# A nanobody against the divalent-cation tolerance protein CutA

The surface covered by this nanobody spanned a helix rich in charged residues, a neighboring loop bearing histidine and phenylalanine, and a stretch near the C-terminus. It belonged to CutA from Thermoplasmata. All structures and effects described here came from a predictive model, and none was confirmed by experiment.

Target sequence: MGHIIVLCTGSEGEATRIAKTLVEEHFVACANVIDAESFFWWNGHVQEEKEKLLIMKTREDVWDNLRDRIKELHSYELPEIIAVPVKYGLEDYLRWIEDMVGEKWKS

Starting nanobody: QVQLVESGGALVQPGGSLRLSCAASGFTVSDAYSRWYRQAPGKEREWVAGMLKNDGSTSYEDSVKGRFTISRDDARNTVYLQMNSLKPEDTAVYYCNVLDGSTYWGQGTQVTVSS

Predicted complex (target, then binder):
């Protein structure tokens, strides 16, 4: 069972709403919301934005569903949604992630 | 043209059971994230249950976990919500919903649990 950390940025109210929704709907086991100052090129200029960064933990095999759900919830035309694999984790914590993220359906 | 048609809503006494059906056309249900929402009078629509498109993992809102079961029948292209041990607070219009690149809603079916 693979695990991923998913990163997503948003405005303060939006980030909180997305984090809560994804945990309540069991897409992710945990969502941390932290302050961020973002610097990026836009229309030929470096922009500076204060926003929030969501750091989420889930199973790798829900990535397609999670990406689509975040896009559905997010107001940005091009939201930042990227994932990195968890190479190592405390075994009990990784099991907890699996337990919090949906039960597999038996056909 | 994607269509979702719910059925099975009824008036039922507390403790009773119902099975809601959501017949889908225009797409294959196993290729979409399927959801049930409900909306009680004067309240916002709330998520009840979901079934993922990958291995079909299911998840439930806390107040219905253990009482409600989402399932699907791929041969009939239909999603179900089995509702057991119904309570008056389960009274709502229940909506079938799918996410398959875009979001599609059914028309809703009324469930009333009267004590």
């Amino acid at each position: 069972m693979g695990h991923i950390i998913v990163l997503c940025t948003g405005s303060e109210g939006e980030a909180t709403r997305i984090a809560k929704t994804l945990v309540e709907e069991h897409f992710v086991a945990c969502a941390n919301v932290i302050d961020a100052e973002s610097f990026f090129w836009w229309n030929g200029h470096v922009q500076e934005e204060k926003e929030k960064l969501l750091i989420m933990k889930t199973r790798e095999d829900v990535w397609d569903n999670l990406r689509d759900r975040i896009k559905e919830l997010h107001s940005y035309e091009l939201p930042e949604i990227i994932a990195v694999p968890v190479k190592y984790g405390l075994e009990d914590y990784l099991r907890w992630i699996e337990d919090m993220v949906g039960e597999k359906w038996k056909s | 043209q994607v269509q979702l048609v719910e059925s099975g809503g009824a008036l039922v006494q507390p403790g009773g059971s119902l099975r809601l059906s959501c017949a889908a056309s225009g797409f294959t249900v196993s290729d979409a994230y399927s959801r049930w929402y409900r909306q009680a009078p004067g309240k916002e629509r709330e998520w009840v249950a979901g079934m993922l498109k990958n291995d079909g993992s299911t998840s439930y809102e806390d107040s219905v976990k253990g009482r409600f079961t989402i399932s699907r029948d791929d041969a009939r292209n239909t999603v179900y919500l089995q509702m057991n041990s119904l309570k008056p607070e389960d009274t709502a219009v229940y909506y079938c919903n799918v996410l398959d690149g875009s979001t599609y809603w059914g028309q809703g079916t009324q469930v009333t649990v009267s004590s």

Residues are numbered sequentially along each chain, without an antibody numbering scheme. A script chose the replacements, and each candidate was built from the running best and compared with it.

## CDR2 and the target's C-terminal stretch

The first candidate carried T58G in CDR2. The threonine had hydrogen-bonded to the backbone of target E103, through both main chain and side chain, and rested against target W105. The replacement was predicted to be harmful and was dropped. No reliable pose emerged; glycine probably gave up the tryptophan contact and loosened the paired backbone.

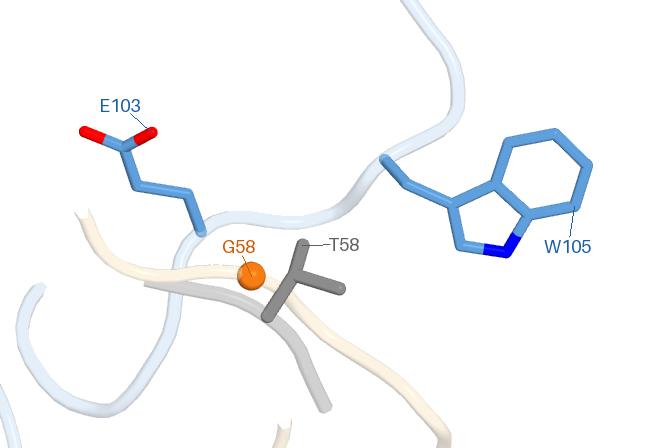
T58G beside target E103 and W105, with the old side chain in gray, the new one in orange and target residues in blue. Dashes in these pictures mark polar contacts in a single prediction; a bond that most other predictions lack is treated as absent in the text.

G56V changed a CDR2 glycine that only grazed target E103 and W105. This candidate was predicted to bind better and became the running best. The valine lay against target D61 and V62, and its backbone hydrogen-bonded to target R59, while binder D55 lost both its salt bridge to R59 and its proximity to the like-charged D61. The added nonpolar bulk plausibly filled unused space.

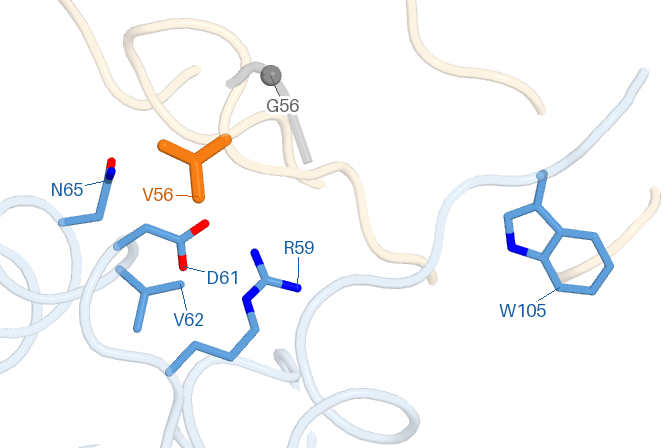
G56V with target R59, D61, V62, N65 and W105.

## CDR3, CDR1 and the charged helix

T103S trimmed a CDR3 threonine that hydrogen-bonded to target E72. It was predicted to be harmless, with no clear gain, and the threonine stayed. Serine kept the bond, suggesting that the hydroxyl mattered more than the methyl group.

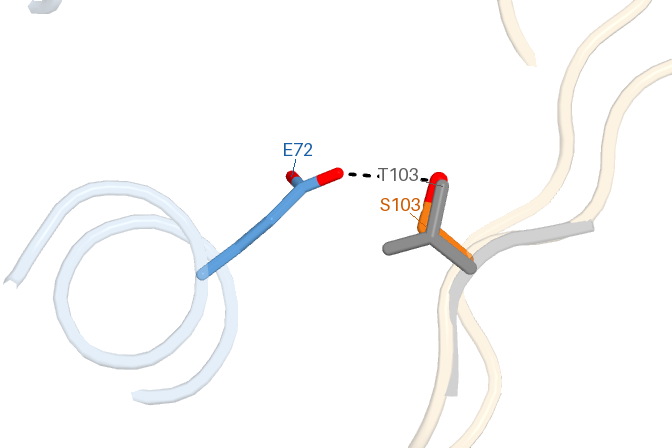
T103S with target E72.

In CDR1, R35F replaced an arginine that formed a salt bridge with target E72 while sitting near the like-charged R69. The calculation strongly disfavored it, and it was discarded. The complex could not be modelled with confidence, but the salt bridge was probably worth more than any relief from repulsion.

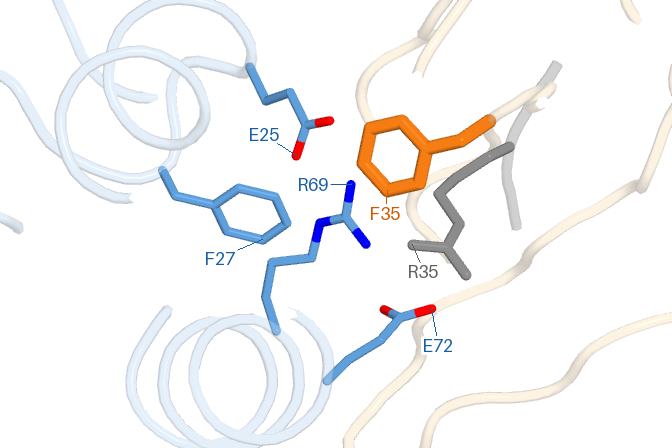
R35F with target E25, F27, R69 and E72.

Y33E exchanged a CDR1 tyrosine that touched target F27 and, in the running best, hydrogen-bonded to target E25. The change was predicted to be very damaging and was not kept. With no dependable pose, one could only infer that a carboxylate was unwelcome beside a phenyl ring and another acid.

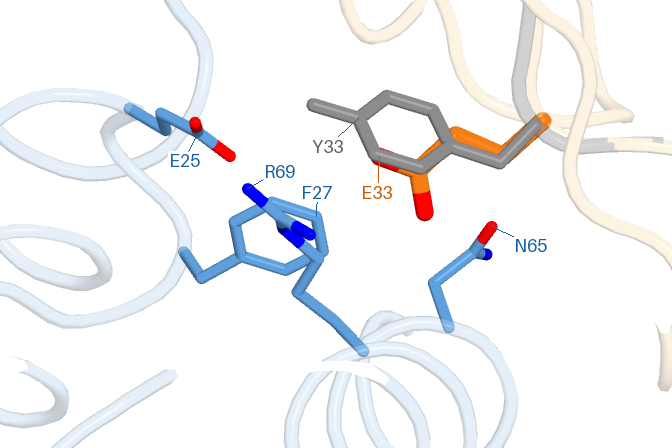
Y33E laid onto the earlier design's pose, with target E25, F27, N65 and R69.

## Around the histidine–phenylalanine loop

One candidate combined S59K in CDR2 with L99T in CDR3. The serine had bonded to the backbone of target E25 and touched H26, while the leucine lay against target D68 and E72. The pair was predicted to bind much worse, and both were set aside. No convincing pose remained. Crowding by lysine or loss of leucine's packing could have been responsible, and the two could not be separated.

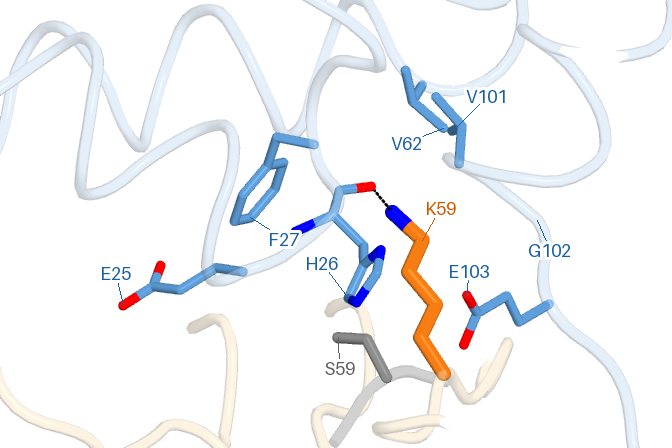
S59K with target E25, H26, F27, V62 and V101–E103.

L52F enlarged a CDR2 leucine nestled among target F27, V62 and N65. It was predicted to be advantageous and entered the running best. Phenylalanine kept all three partners, and binder S57 gained hydrogen bonds to target R59 and the backbone of G102 and E103, although binder Y33 lost its bond to E25. The aromatic ring likely filled this partly hydrophobic patch more completely.

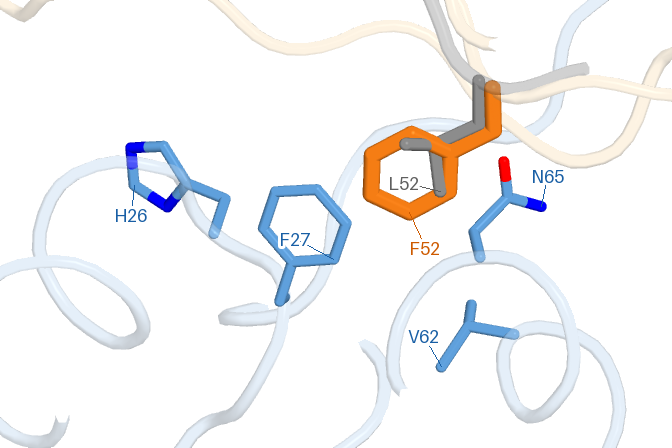
L52F with target H26, F27, V62 and N65.

S59V came next, at the serine that bonded to the backbone of target E25 and touched H26. The calculation favored it, and it was carried forward. Valine gave up the hydrogen bond but still leaned on H26. Nearby, binder D55 and V56 made backbone bonds to target W105 and R59, respectively, and binder S57 traded its bonds to G102 and E103 for one to V101. A compact nonpolar group may have let the loop settle more comfortably.

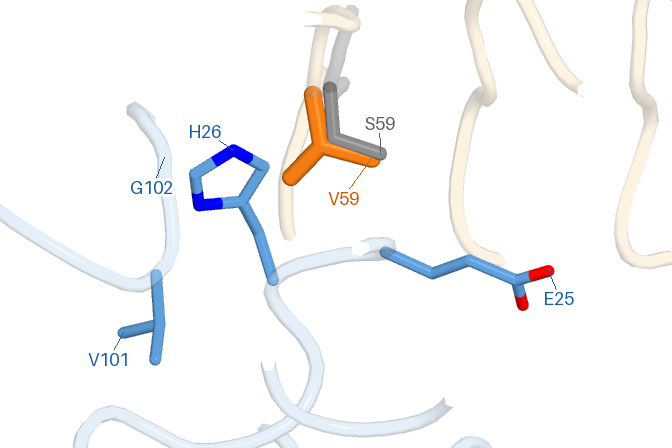
S59V with target E25, H26, V101 and G102.

## The CDR2 loop and its neighbors

T58G was tried again in this altered setting, where the threonine still paired its backbone with target E103 and touched W105. The candidate was predicted to bind worse and was dropped. Glycine made no lasting contact, and the pose shifted: binder M51 left W105, and binder K53 moved its salt bridge from target D68 to D64. A side chain at position 58 apparently helped hold the loop in register.

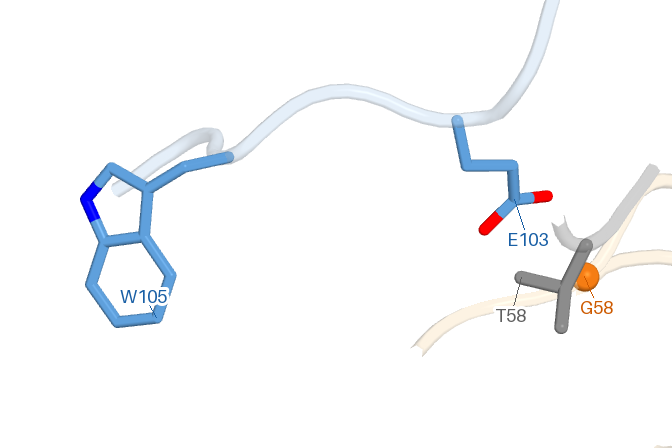
T58G with target E103 and W105.

F52V and S57A shrank two CDR2 residues together. The phenylalanine had contacted target F27, V62 and N65; the serine had touched target G102 and hydrogen-bonded to R59 and the V101 backbone. The combination was predicted to be very harmful and was not retained. It yielded no trustworthy pose, and lost bulk, the lost hydroxyl or both could have been the cause.

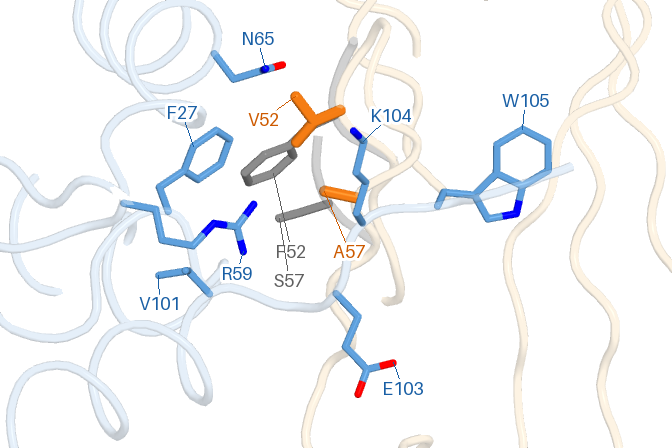
F52V and S57A laid onto the earlier design's pose, with target F27, R59, N65, V101 and E103–W105.

S57M altered only that serine, with its bonds to target R59 and V101. It was disfavored by the calculation, so serine remained. Methionine reached target V62, V101 and G102, but the serine's hydrogen bonds disappeared, as did the backbone bonds from binder D55 to W105 and V56 to R59. The extra nonpolar contact seemingly could not repay the disrupted network.

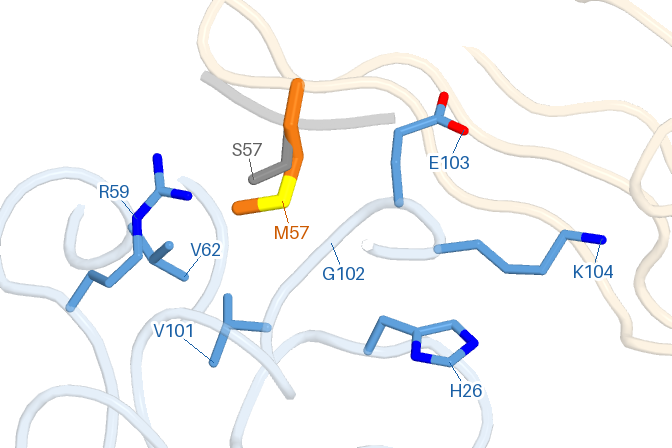
S57M with target H26, R59, V62 and V101–K104.

## CDR1 and CDR2 across the site

R35H returned to the arginine paired with target E72 and close to R69. This replacement was predicted to be severely damaging and was left behind. No pose was well supported. Histidine is shorter and mostly neutral, so, like phenylalanine, it probably could not sustain the salt bridge.

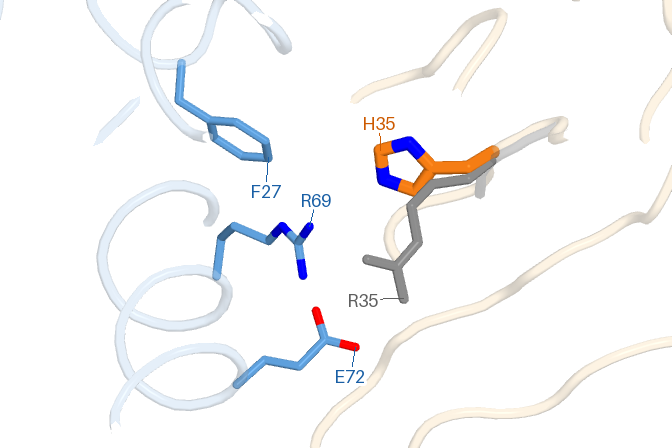
R35H laid onto the earlier design's pose, with target F27, R69 and E72.

Another candidate joined Y33N with T58V. The tyrosine had rested on target F27, and the threonine had touched target W105 and paired its backbone with E103. Together they were predicted to be helpful, and both passed into the running best. Valine, shaped much like threonine, preserved both contacts, whereas asparagine merely brushed target F27 and N65. Binder framework residue Y37 gained a hydrogen bond to target R69, and binder L99 and T103 added packing on R69 and E72. A closer fit along the helix may explain the gain, though neither replacement could be credited alone.

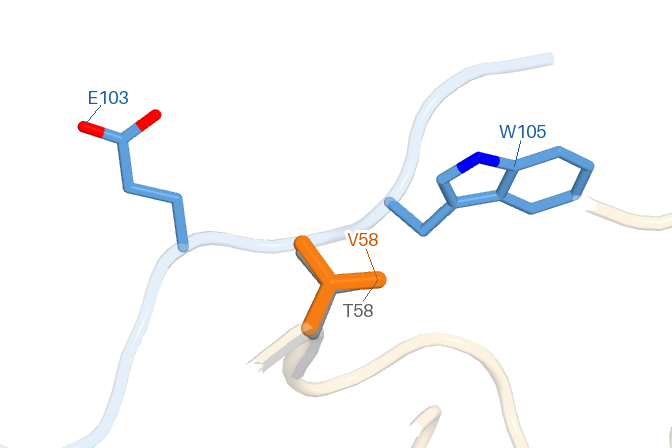
T58V with target E103 and W105.

F52D and K53H changed adjacent CDR2 residues. The phenylalanine had occupied the patch formed by target F27, V62 and N65. The lysine, though near target R67, had touched D64, bonded to N65 through its backbone and formed a salt bridge with D68. The calculation heavily disfavored the pair, and neither was kept. No credible pose resulted; a charge in the nonpolar patch and loss of the salt bridge were both plausible causes.

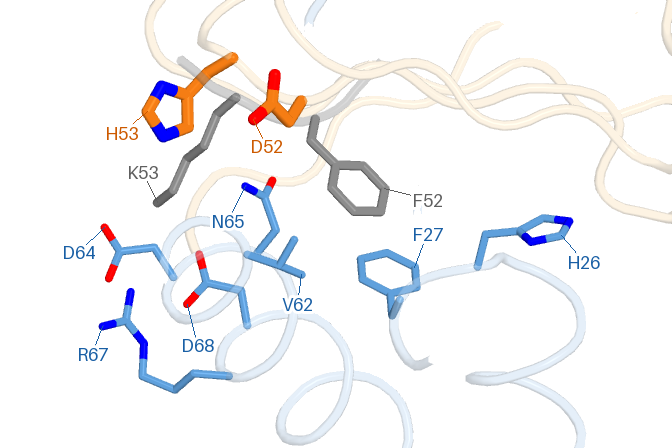
F52D and K53H laid onto the earlier design's pose, with target H26, F27, V62, D64, N65, R67 and D68.

S57I put a branched side chain where serine had bonded to target R59 and V101 and touched G102. The candidate was predicted to bind far worse and was discarded. Isoleucine retained only the G102 contact. Binder V56 lost its bond to R59 and took over the backbone pairing with W105 from binder D55. As with methionine, a larger group lacking a hydroxyl appeared to upset the loop.

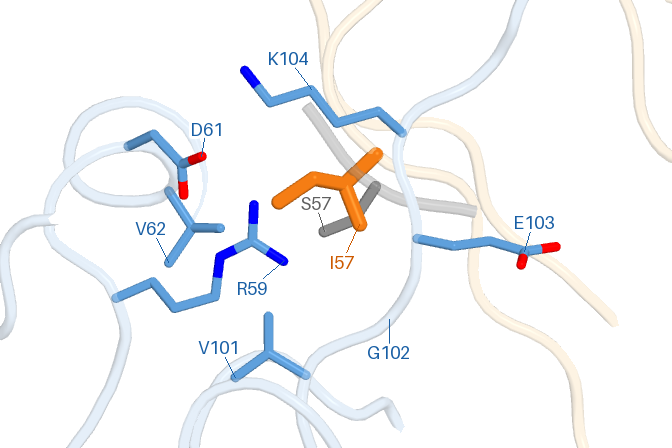
S57I with target R59, D61, V62 and V101–K104.

N33D converted the binder asparagine, in light contact with target F27 and N65, to an acid of nearly the same shape. It was predicted to be highly damaging, and asparagine stayed. The model found no secure pose. Together with Y33E, this pointed to negative charge as the likely problem, since both neutral residues had been accommodated.

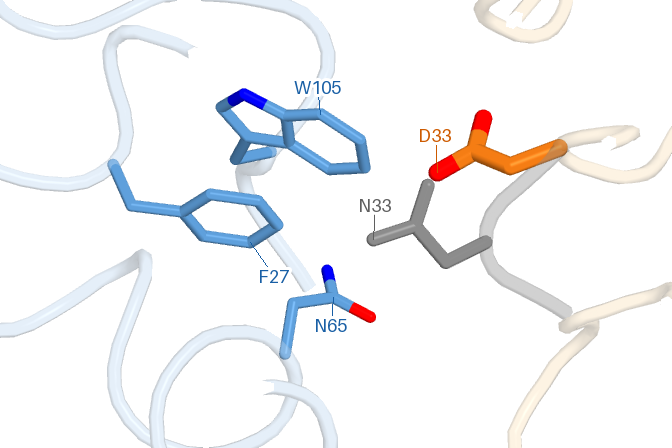
N33D with target F27, N65 and W105.

## What the target surface asked of a binder

The best design overall carried Y33N, L52F, G56V, T58V and S59V. It was predicted to bind far better than the starting nanobody, with a confidently modelled interface.

Final nanobody: QVQLVESGGALVQPGGSLRLSCAASGFTVSDANSRWYRQAPGKEREWVAGMFKNDVSVVYEDSVKGRFTISRDDARNTVYLQMNSLKPEDTAVYYCNVLDGSTYWGQGTQVTVSS

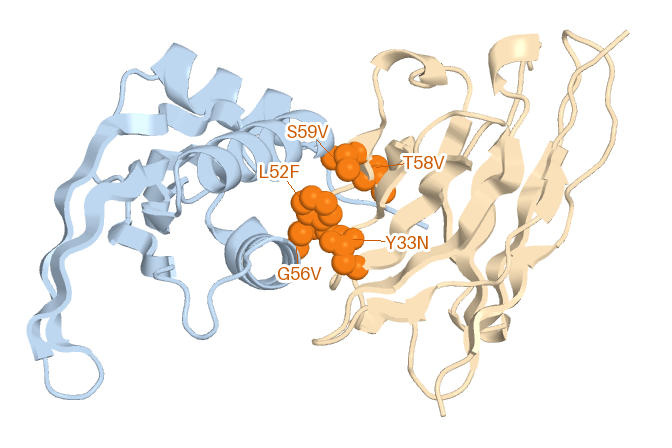
The whole final complex, with the target in pale blue, the binder in pale orange and side chains that differ from the start as orange spheres.

The predictions favored an interface carried largely by CDR2. They preferred an aromatic ring at binder position 52 against target F27, V62 and N65, and compact nonpolar side chains at 56 and 59 against target D61 and H26, respectively. Position 57 was best served by a small serine bonding to target R59 and V101. At 58, threonine or valine supported both packing on target W105 and backbone pairing with E103.

Along the charged helix, the predictions favored arginine at binder position 35 facing target E72, while either hydroxyl residue served at 103. Binder K53 and L99 also contacted this helix, but neither was tested alone. The calculations argued against an acid at position 33, phenylalanine or histidine at 35, bulky nonpolar side chains at 57 and glycine at 58.